A helical glutamine stood out in the binding site on YcnE, a putative monooxygenase from Alphaproteobacteria, because two loops of the starting nanobody met it with backbone hydrogen bonds. All structures and all gains or losses in binding described here were computed, and none was checked by experiment.

Target sequence: MLIVTGTVEVSVEGVEKAAKAAQEMVAETVKEPGCLIYEFSQILGHANRFRVYEEWQDQAALEAHFSAPHMAAFQAVLGEVGVTSSDIYRVAGGEKQPLR

Starting nanobody: EVQLVESGGGLVQPGGSLRLSCAASGFTFSNYYMSWVRQAPGKGLEWIGRIDLGGSTDYNPSLKSLVTISRDNSKNTLYLQMNSLRAEDTATYYCARIPLLYINGSPENLFLLDYWGQGTTVTVSS

Here is the predicted structure of the unmutated complex.
């Protein structure tokens, strides 16, 4: 199981369009084989900053995700609105356990 | 369909120069950072460098003096200029792309590269 998470920041002018595109990206990505969780969240107090949280069954599922048509569509919107920063990373290994 | 097609490989003598091209199609080329990677026979993958949307580059320090990466967004083409080639530069050369979501990762991290070309082979031999 792989976790992919981090933040992406877009131009202030592009926030609404980016948020709509992110909703469409989520709607399609959750249908992919091996997608366990896929979520975008807007950061409180930083309207143009979003956190993505993803869980993938394995590396193969994540690699197939990179070629998905909805990834290309989302990338096109990000190019249009402008990405001002991105810090997204993979966490491999480990296991989710109840806090208690 | 995303395609990256490298060309310009071949036989070159030591000390020679060669310019590789990568023709991109099926996506908006100007929205992707691009990379060159090579693999010498029997060796692992070696990152060469990266170019951003505006043409600014980052290079593998061991190759920086030998290579120049450029792009022509109007022609959807990525280039790799190589000079003063040595026998150790014999390899298959690949172009690959980086989505905007992953641009702040370490540039040598090949996991960031979501699509790769099939490669073009350069042989440096006397």
């Amino acid at each position: 199981m792989l976790i992919v998470t981090g933040t992406v920041e877009v131009s202030v002018e592009g926030v609404e369009k980016a948020a709509k595109a992110a909703q469409e990206m989520v709607a399609e990505t959750v249908k992919e084989p091996g997608c366990l969780i896929y979520e975008f969240s807007q950061i409180l107090g930083h309207a143009n900053r979003f956190r993505v949280y993803e869980e993938w069954q394995d590396q193969a599922a994540l690699e197939a995700h990179f070629s998905a048509p909805h990834m290309a569509a989302f990338q096109a919107v990000l190019g249009e609105v402008g990405v001002t920063s991105s810090d997204i990373y993979r966490v491999a290994g480990g296991e989710k356990q109840p806090l208690r | 369909e995303v395609q990256l097609v490298e060309s310009g490989g071949g036989l070159v003598q030591p000390g020679g120069s060669l310019r590789l091209s990568c023709a991109a199609s099926g996506f908006t080329f100007s929205n992707y950072y691009m990379s060159w990677v090579r693999q010498a026979p029997g060796k692992g993958l070696e990152w060469i460098g990266r170019i951003d949307l505006g043409g600014s580059t980052d290079y593998n320090p061991s190759l920086k003096s030998l290579v120049t990466i450029s792009r022509d967004n109007s022609k959807n083409t990525l280039y790799l200029q190589m000079n003063s080639l040595r026998a150790e530069d014999t390899a298959t050369y690949y172009c690959a792309r980086i989505p905007l979501l992953y641009i702040n990762g370490s540039p040598e991290n090949l996991f960031l590269l979501d699509y790769w070309g099939q490669g073009t082979t350069v042989t440096v031999s006397s």

That glutamine, target Q75, bonded to binder N31 in the CDR1 loop and L100 in CDR3. Beside them, binder L101 lay among hydrophobic target side chains. Each mutant was made from the incumbent, the best design up to that point, and edited positions always belong to the binder, numbered sequentially along its chain.

## Mutant 1

CDR3 received R to S at position 97, F to Y at position 111 and Y to H at position 115. R97 had grazed target F66, F111 had rested on target R90, and Y115 had no steady contact. The mutant ranked lower than the start. It could not be placed reliably on the target, which left the cause open.

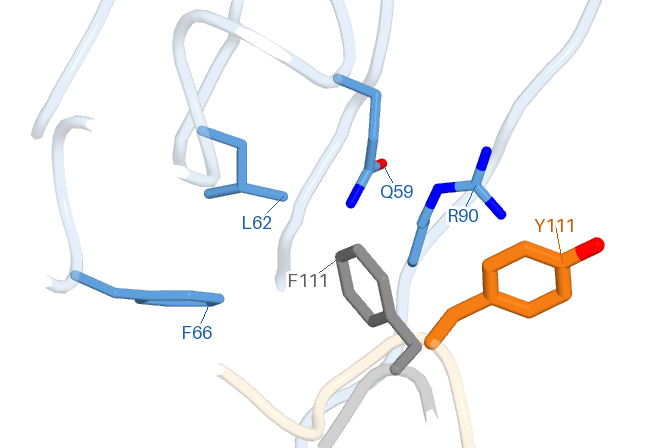
F to Y at position 111 near target F66 and R90, with the old side chain gray, the new one orange and target residues blue. Throughout, dashed lines are the polar contacts of just the one model drawn; the text counts only contacts that most of the models share.

## Mutant 2

The edits were N to M at position 31 and N to S at position 104. The N31 backbone had bonded to target Q75, and N104, in CDR3, to the backbone of target S86. The pair was expected to reduce affinity. No dependable pose emerged, though serine may have been too short to keep the S86 bond.

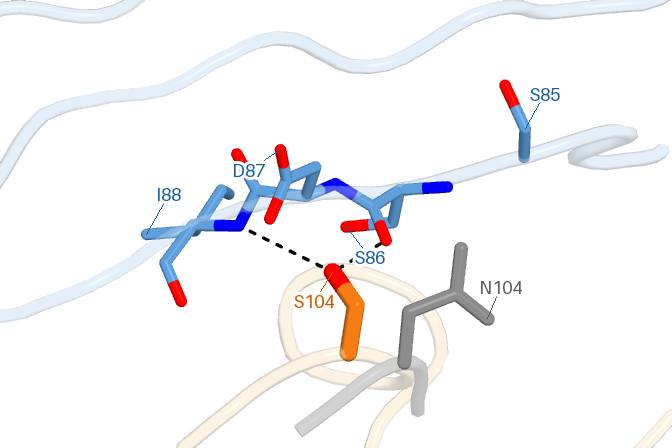
N to S at position 104, beside target S86 and D87.

## Mutant 3

This mutant combined Y to N at position 32, P to T at position 99 and L to F at position 100. Y32 (CDR1) and P99 (CDR3) had brushed target Q75, while L100 had lain against target L78 and V83. It was a poorer predicted binder, with an uncertain pose. Phenylalanine may have crowded the space that leucine filled.

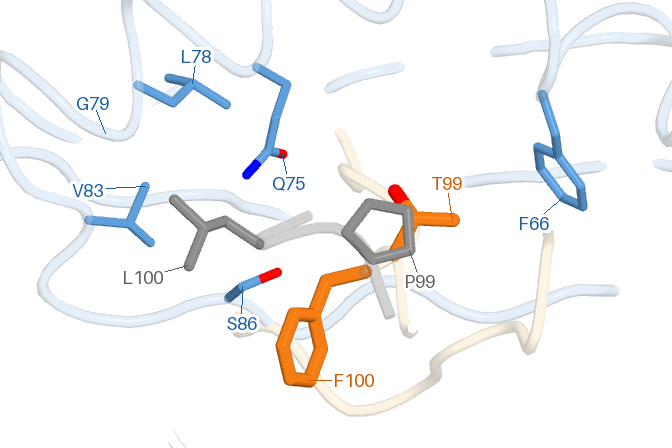
L to F at position 100 and P to T at position 99, overlaid on the earlier pose near target Q75, L78 and V83.

## Mutant 4

CDR3 took P to N at position 99, S to D at position 106 and F to G at position 111. P99 had grazed target Q75, S106 had no steady partner, and F111 had leaned on target R90. The combination was expected to enhance affinity greatly and became the incumbent.

N99 packed against and hydrogen-bonded to target Q75, a natural pairing of two amides, while D106 and G111 made no steady contact. Binder Y32 gained packing on target G79, L100 a backbone bond to target S86, and Y102 a hydrogen bond to target E54. The amide pair and a more flexible loop may both have helped, but no edit was tested alone.

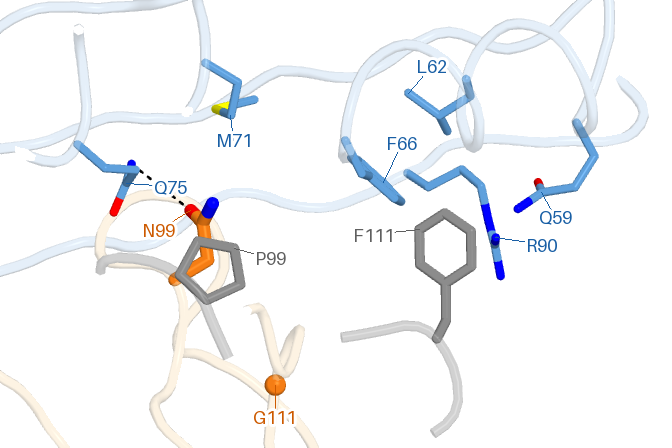
P to N at position 99 and F to G at position 111, with target F66, Q75 and R90.

## Mutant 5

N to Q at position 99 came with N to D at position 104. The two asparagines had hydrogen-bonded to target Q75 and D87, respectively. The mutant ranked far lower and had no reliable pose. Glutamine may have been too long for the Q75 bond, and aspartate may have repelled D87.

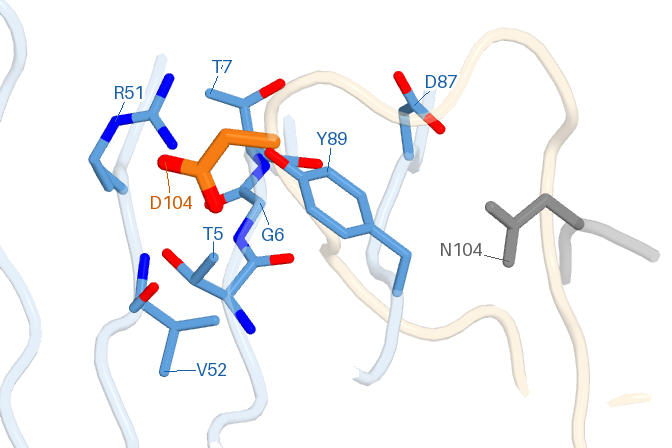
N to D at position 104, overlaid on the earlier pose near target R51, D87 and Y89.

## Mutant 6

The edits were Y to W at position 32 and N to D at position 109. Y32 had bonded to the target Q75 backbone and packed against G79, whereas N109, in CDR3, had no steady contact. A weaker binder was expected. The pose shifted, putting W32 on target M71, A72 and Q75, with D109 still free. Binder N99 lost its packing on target Q75, as did L100 on target V83, which may have outweighed the new contacts.

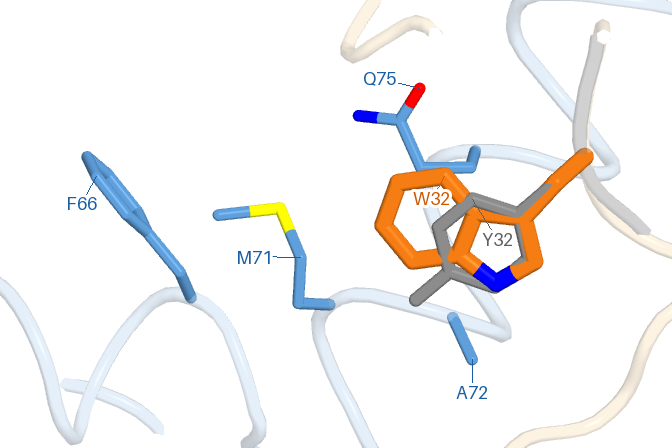
Y to W at position 32 near target M71, A72 and Q75, with the old binder overlaid on the new pose.

## Mutant 7

N to F at position 99 and N to G at position 104 replaced the hydrogen-bond partners of target Q75 and D87. The edits were predicted to destabilize the complex severely. No pose could be assigned with confidence, but neither replacement offers a side-chain hydrogen bond, a plausible reason for the loss.

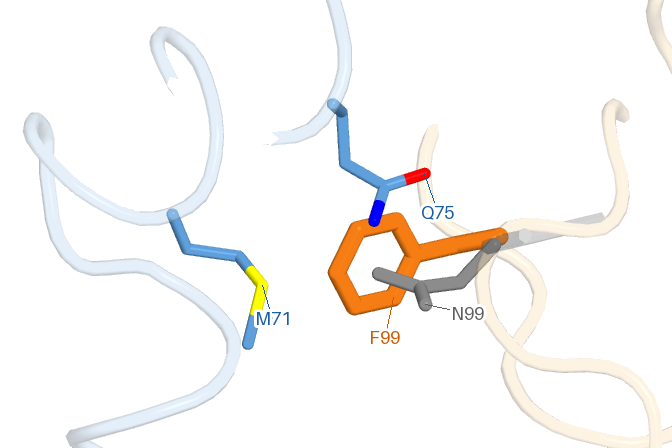
N to F at position 99, overlaid on the earlier pose beside target M71 and Q75.

## Mutant 8

This mutant carried N to L at position 31, L to H at position 101 and Y to I at position 102. N31 had bonded to the target G79 backbone. L101 had sat among target V8, F74, L78 and I88, and Y102 had bonded to target E54 while touching F66, M71 and I88. It was a much poorer predicted binder, without a settled pose. A polar ring in the hydrophobic pocket and removal of the tyrosine probably both carried a cost.

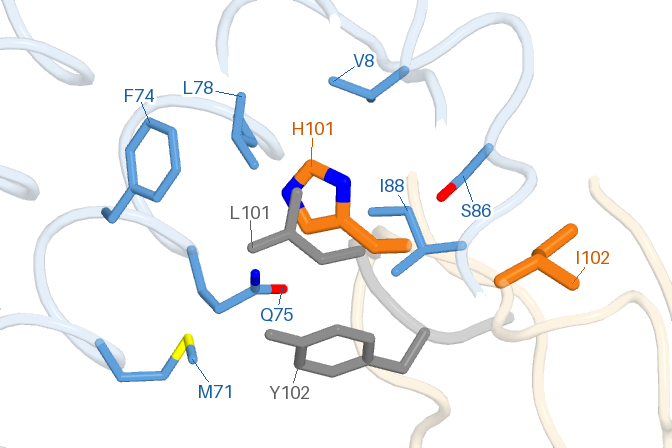
L to H at position 101 and Y to I at position 102, overlaid on the earlier pose near target V8, F74 and I88.

## Mutant 9

The edits were S to D at position 56 in CDR2, and E to D at position 108 and N to D at position 109 in CDR3. None of the old residues had steadily touched the target. The mutant ranked lower. The aspartates made no steady contact either, yet binder N31 and Y32 slid from target G79 toward A72. Local contacts did not explain the shift.

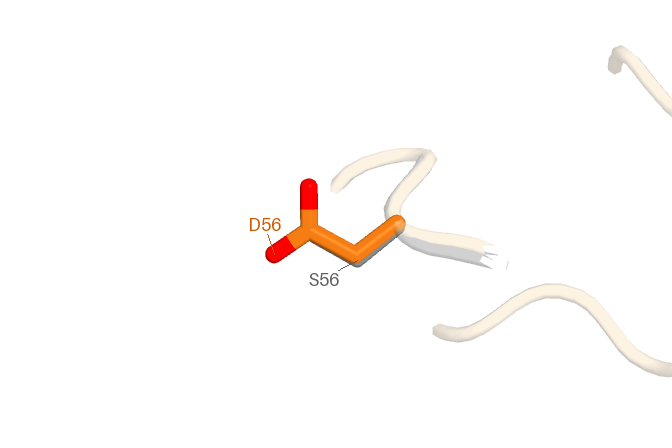
S to D at position 56, with the old binder overlaid on the new pose and no target residue near enough to draw.

## Mutant 10

CDR3 received L to Q at position 101, Y to K at position 102 and L to Y at position 112. L101 had filled the hydrophobic pocket, Y102 had bonded to target E54, and both Y102 and L112 had touched target F66. The set was expected to reduce affinity sharply. Its placement was unresolved, but burying glutamine and lysine on this largely nonpolar surface was probably unfavorable.

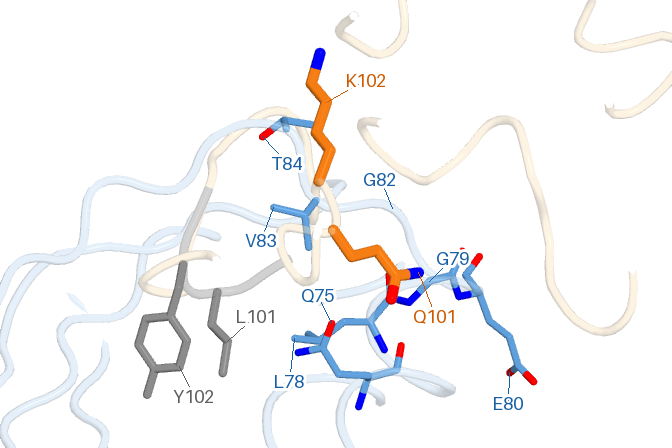
L to Q at position 101 and Y to K at position 102, overlaid on the earlier pose near target Q75, L78 and V83.

## Mutant 11

Y to F at position 32 joined R to Y at position 97 and N to I at position 99. All three old residues had met target Q75, Y32 and N99 through hydrogen bonds and R97 only lightly. A far weaker binder was expected, and no clear pose was found. Removing two polar partners of Q75 at once was a possible cause.

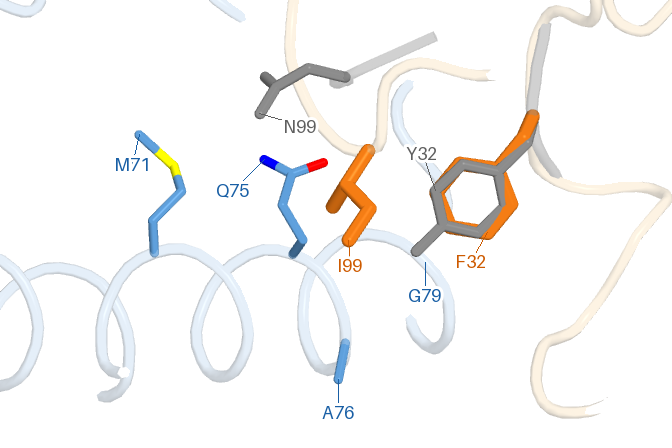
Y to F at position 32 and N to I at position 99, overlaid on the earlier pose near target Q75 and G79.

## Mutant 12

The edits were Y to I at position 32 and D to R at position 114. Y32 had engaged target Q75 and G79, and D114, in CDR3, had brushed Q75. They were predicted to destabilize the complex. I32 only grazed target G79, R114 only grazed target F66 and A72, and binder N99 lost its packing on Q75. Isoleucine probably covered the helix less well than a ring.

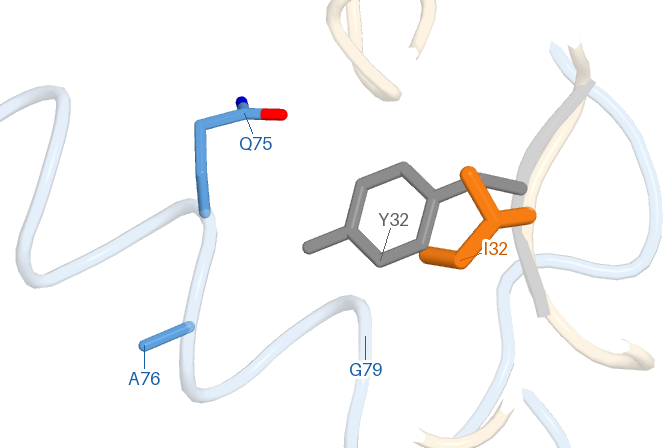
Y to I at position 32, facing target Q75, A76 and G79.

## Mutant 13

Y to W at position 33, in CDR1, was paired with N to D at position 109. Neither old residue had a steady target contact. The mutant ranked higher and became the incumbent. W33 and D109 likewise lacked steady partners. Binder N104 gained packing on target D87, while Y102 lost its bond to target E54 and L112 its packing on target F66. These contacts did not explain the gain, and D109 had also appeared in two lower-ranked mutants.

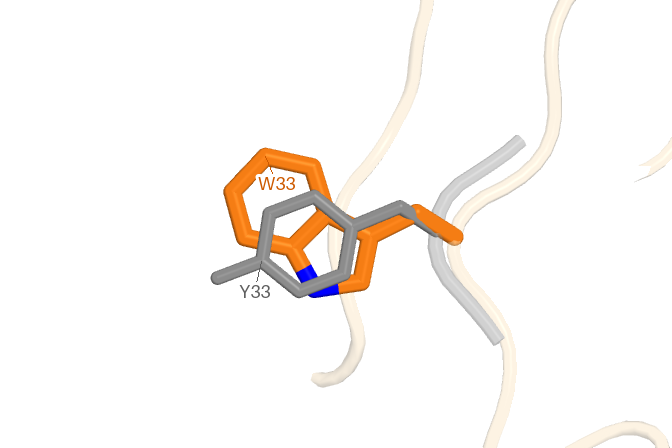
Y to W at position 33, with no target residue near enough to draw.

## Mutant 14

This mutant had Y to G at position 32 and N to E at position 104. Y32 had contacted target Q75 and G79, and N104 had hydrogen-bonded to target D87. It was a much poorer predicted binder. G32 made no steady contact, and E104 lay against target S86 and D87 without the bond. Loss of the ring and repulsion between the two acids may both have contributed.

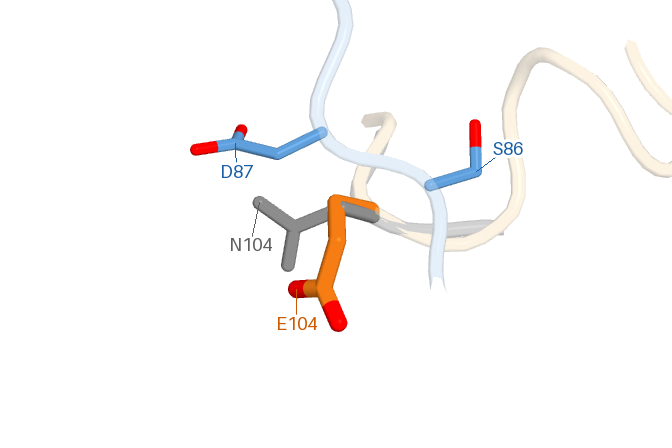
N to E at position 104, beside target S86 and D87.

## Mutant 15

The edits were L to Y at position 100 and D to L at position 114. L100 had nestled against target L78 and V83, and D114 had lightly touched target Q75. The mutant ranked far lower, with no trustworthy pose. Like phenylalanine earlier, tyrosine may have fitted position 100 poorly, although neither was tested alone.

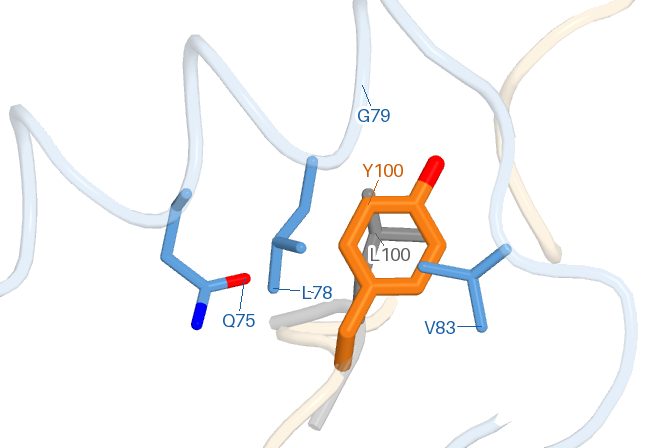
L to Y at position 100, with target Q75, L78 and V83.

## Mutant 16

L to H at position 100 accompanied L to M at position 101. L100 had touched target L78 and V83, and L101 target V8, M71, F74, L78 and I88. The pair was expected to reduce affinity greatly. H100 kept both packing partners, but M101 packed only against V8 and L78, while retaining the backbone bond to target S86. A polar ring on a nonpolar patch and a less well filled pocket were plausible causes.

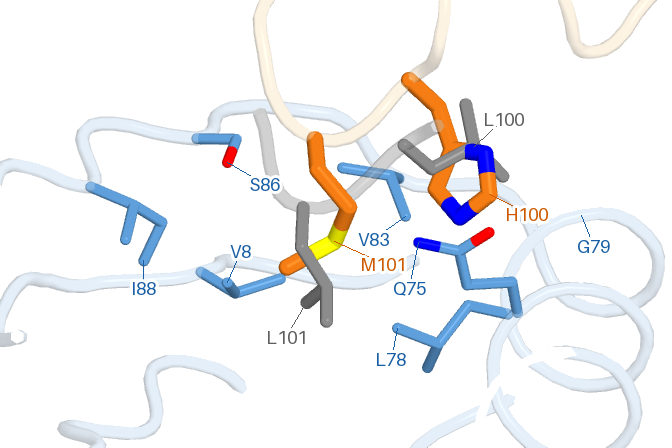
L to H at position 100 and L to M at position 101, with target V8, L78, V83 and I88.

## Mutant 17

The edits were Y to W at position 32 and G to L at position 105. Y32 had bonded to the target Q75 backbone and covered G79, while G105, in CDR3, had no steady contact. They were predicted to stabilize the complex, and the mutant became the incumbent.

W32 lay across target Q75 and G79, and L105 reached target F66, Y89 and R90. Binder Y102 regained its bond to target E54, and L101 traded target M71 and L78 for F40. The added nonpolar contact probably helped. W32 had also featured in the lower-ranked mutant 6, so its own contribution remained uncertain.

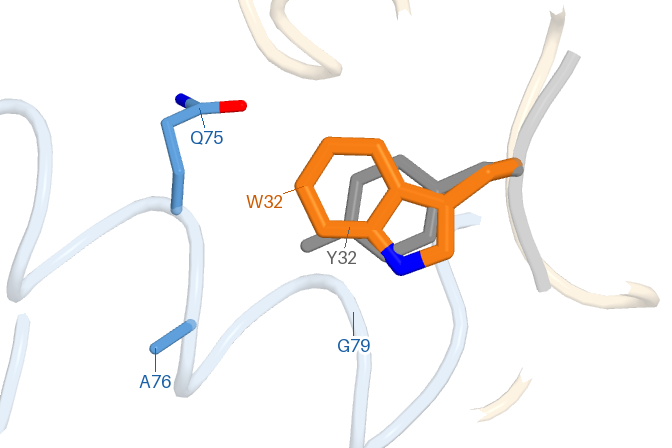
Y to W at position 32, facing target Q75, A76 and G79.

## Mutant 18

N to T at position 31 came with L to M at position 101. N31 had bonded to the target G79 backbone, and L101 had sat among target V8, F40, F74 and I88. A much weaker binder was expected. T31 kept the bond, and M101 exchanged V8 for target L78. Such small changes hardly explained the size of the loss, though both mutants with M101 fared badly, suggesting that branched leucine suited the pocket better.

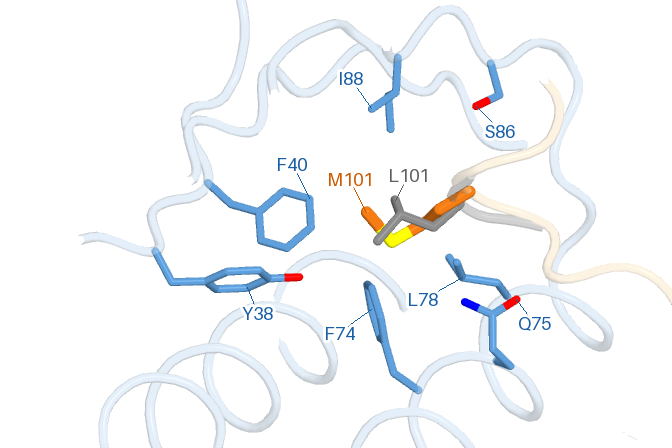
L to M at position 101, among target F40, F74, L78 and I88.

## The resulting design

Mutant 17 was the best design overall and ranked far higher than the start, with a confidently predicted interface. It carried N99, D106 and G111 from mutant 4, W33 and D109 from mutant 13, and its own W32 and L105.

Final nanobody: EVQLVESGGGLVQPGGSLRLSCAASGFTFSNWWMSWVRQAPGKGLEWIGRIDLGGSTDYNPSLKSLVTISRDNSKNTLYLQMNSLRAEDTATYYCARINLLYINLDPEDLGLLDYWGQGTTVTVSS

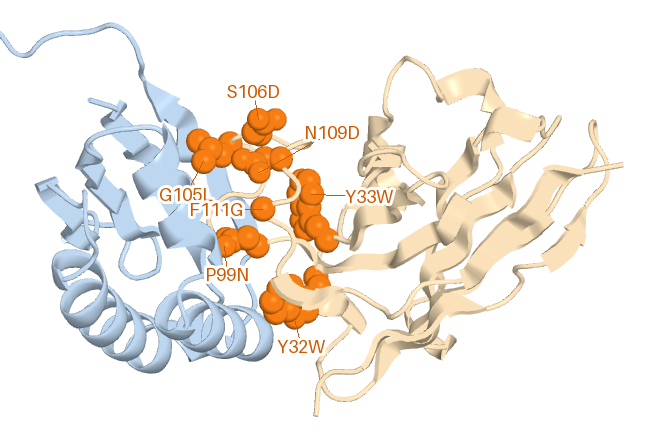
The whole final complex, with the target pale blue, the binder pale orange and side chains that differ from the start as orange spheres.

The predictions favored an interface built on binder positions 99 to 102. Position 99 suited a short amide that bonded to target Q75. Leucine at 100 covered target L78 and V83, and leucine at 101 filled the pocket of target V8, F40, F74 and I88, their backbones bonding to Q75 and S86, respectively. Tyrosine at 102 combined hydrogen bonds to target E54 and H65 with packing on F66, M71 and I88. Around this core, the favored binder had an aromatic ring at 32 over target Q75 and G79, asparagines at 31 and 104 bonding to the target backbone, and leucine at 105 against target F66, Y89 and R90.

Because edits always came in groups, preferences at single positions remained inferences. With that limit, the predictions argued against longer or hydrophobic side chains at binder position 99, rings at 100, methionine or polar residues at 101, loss of the aromatic ring at 32 or 102, and an acid at 104 beside target D87.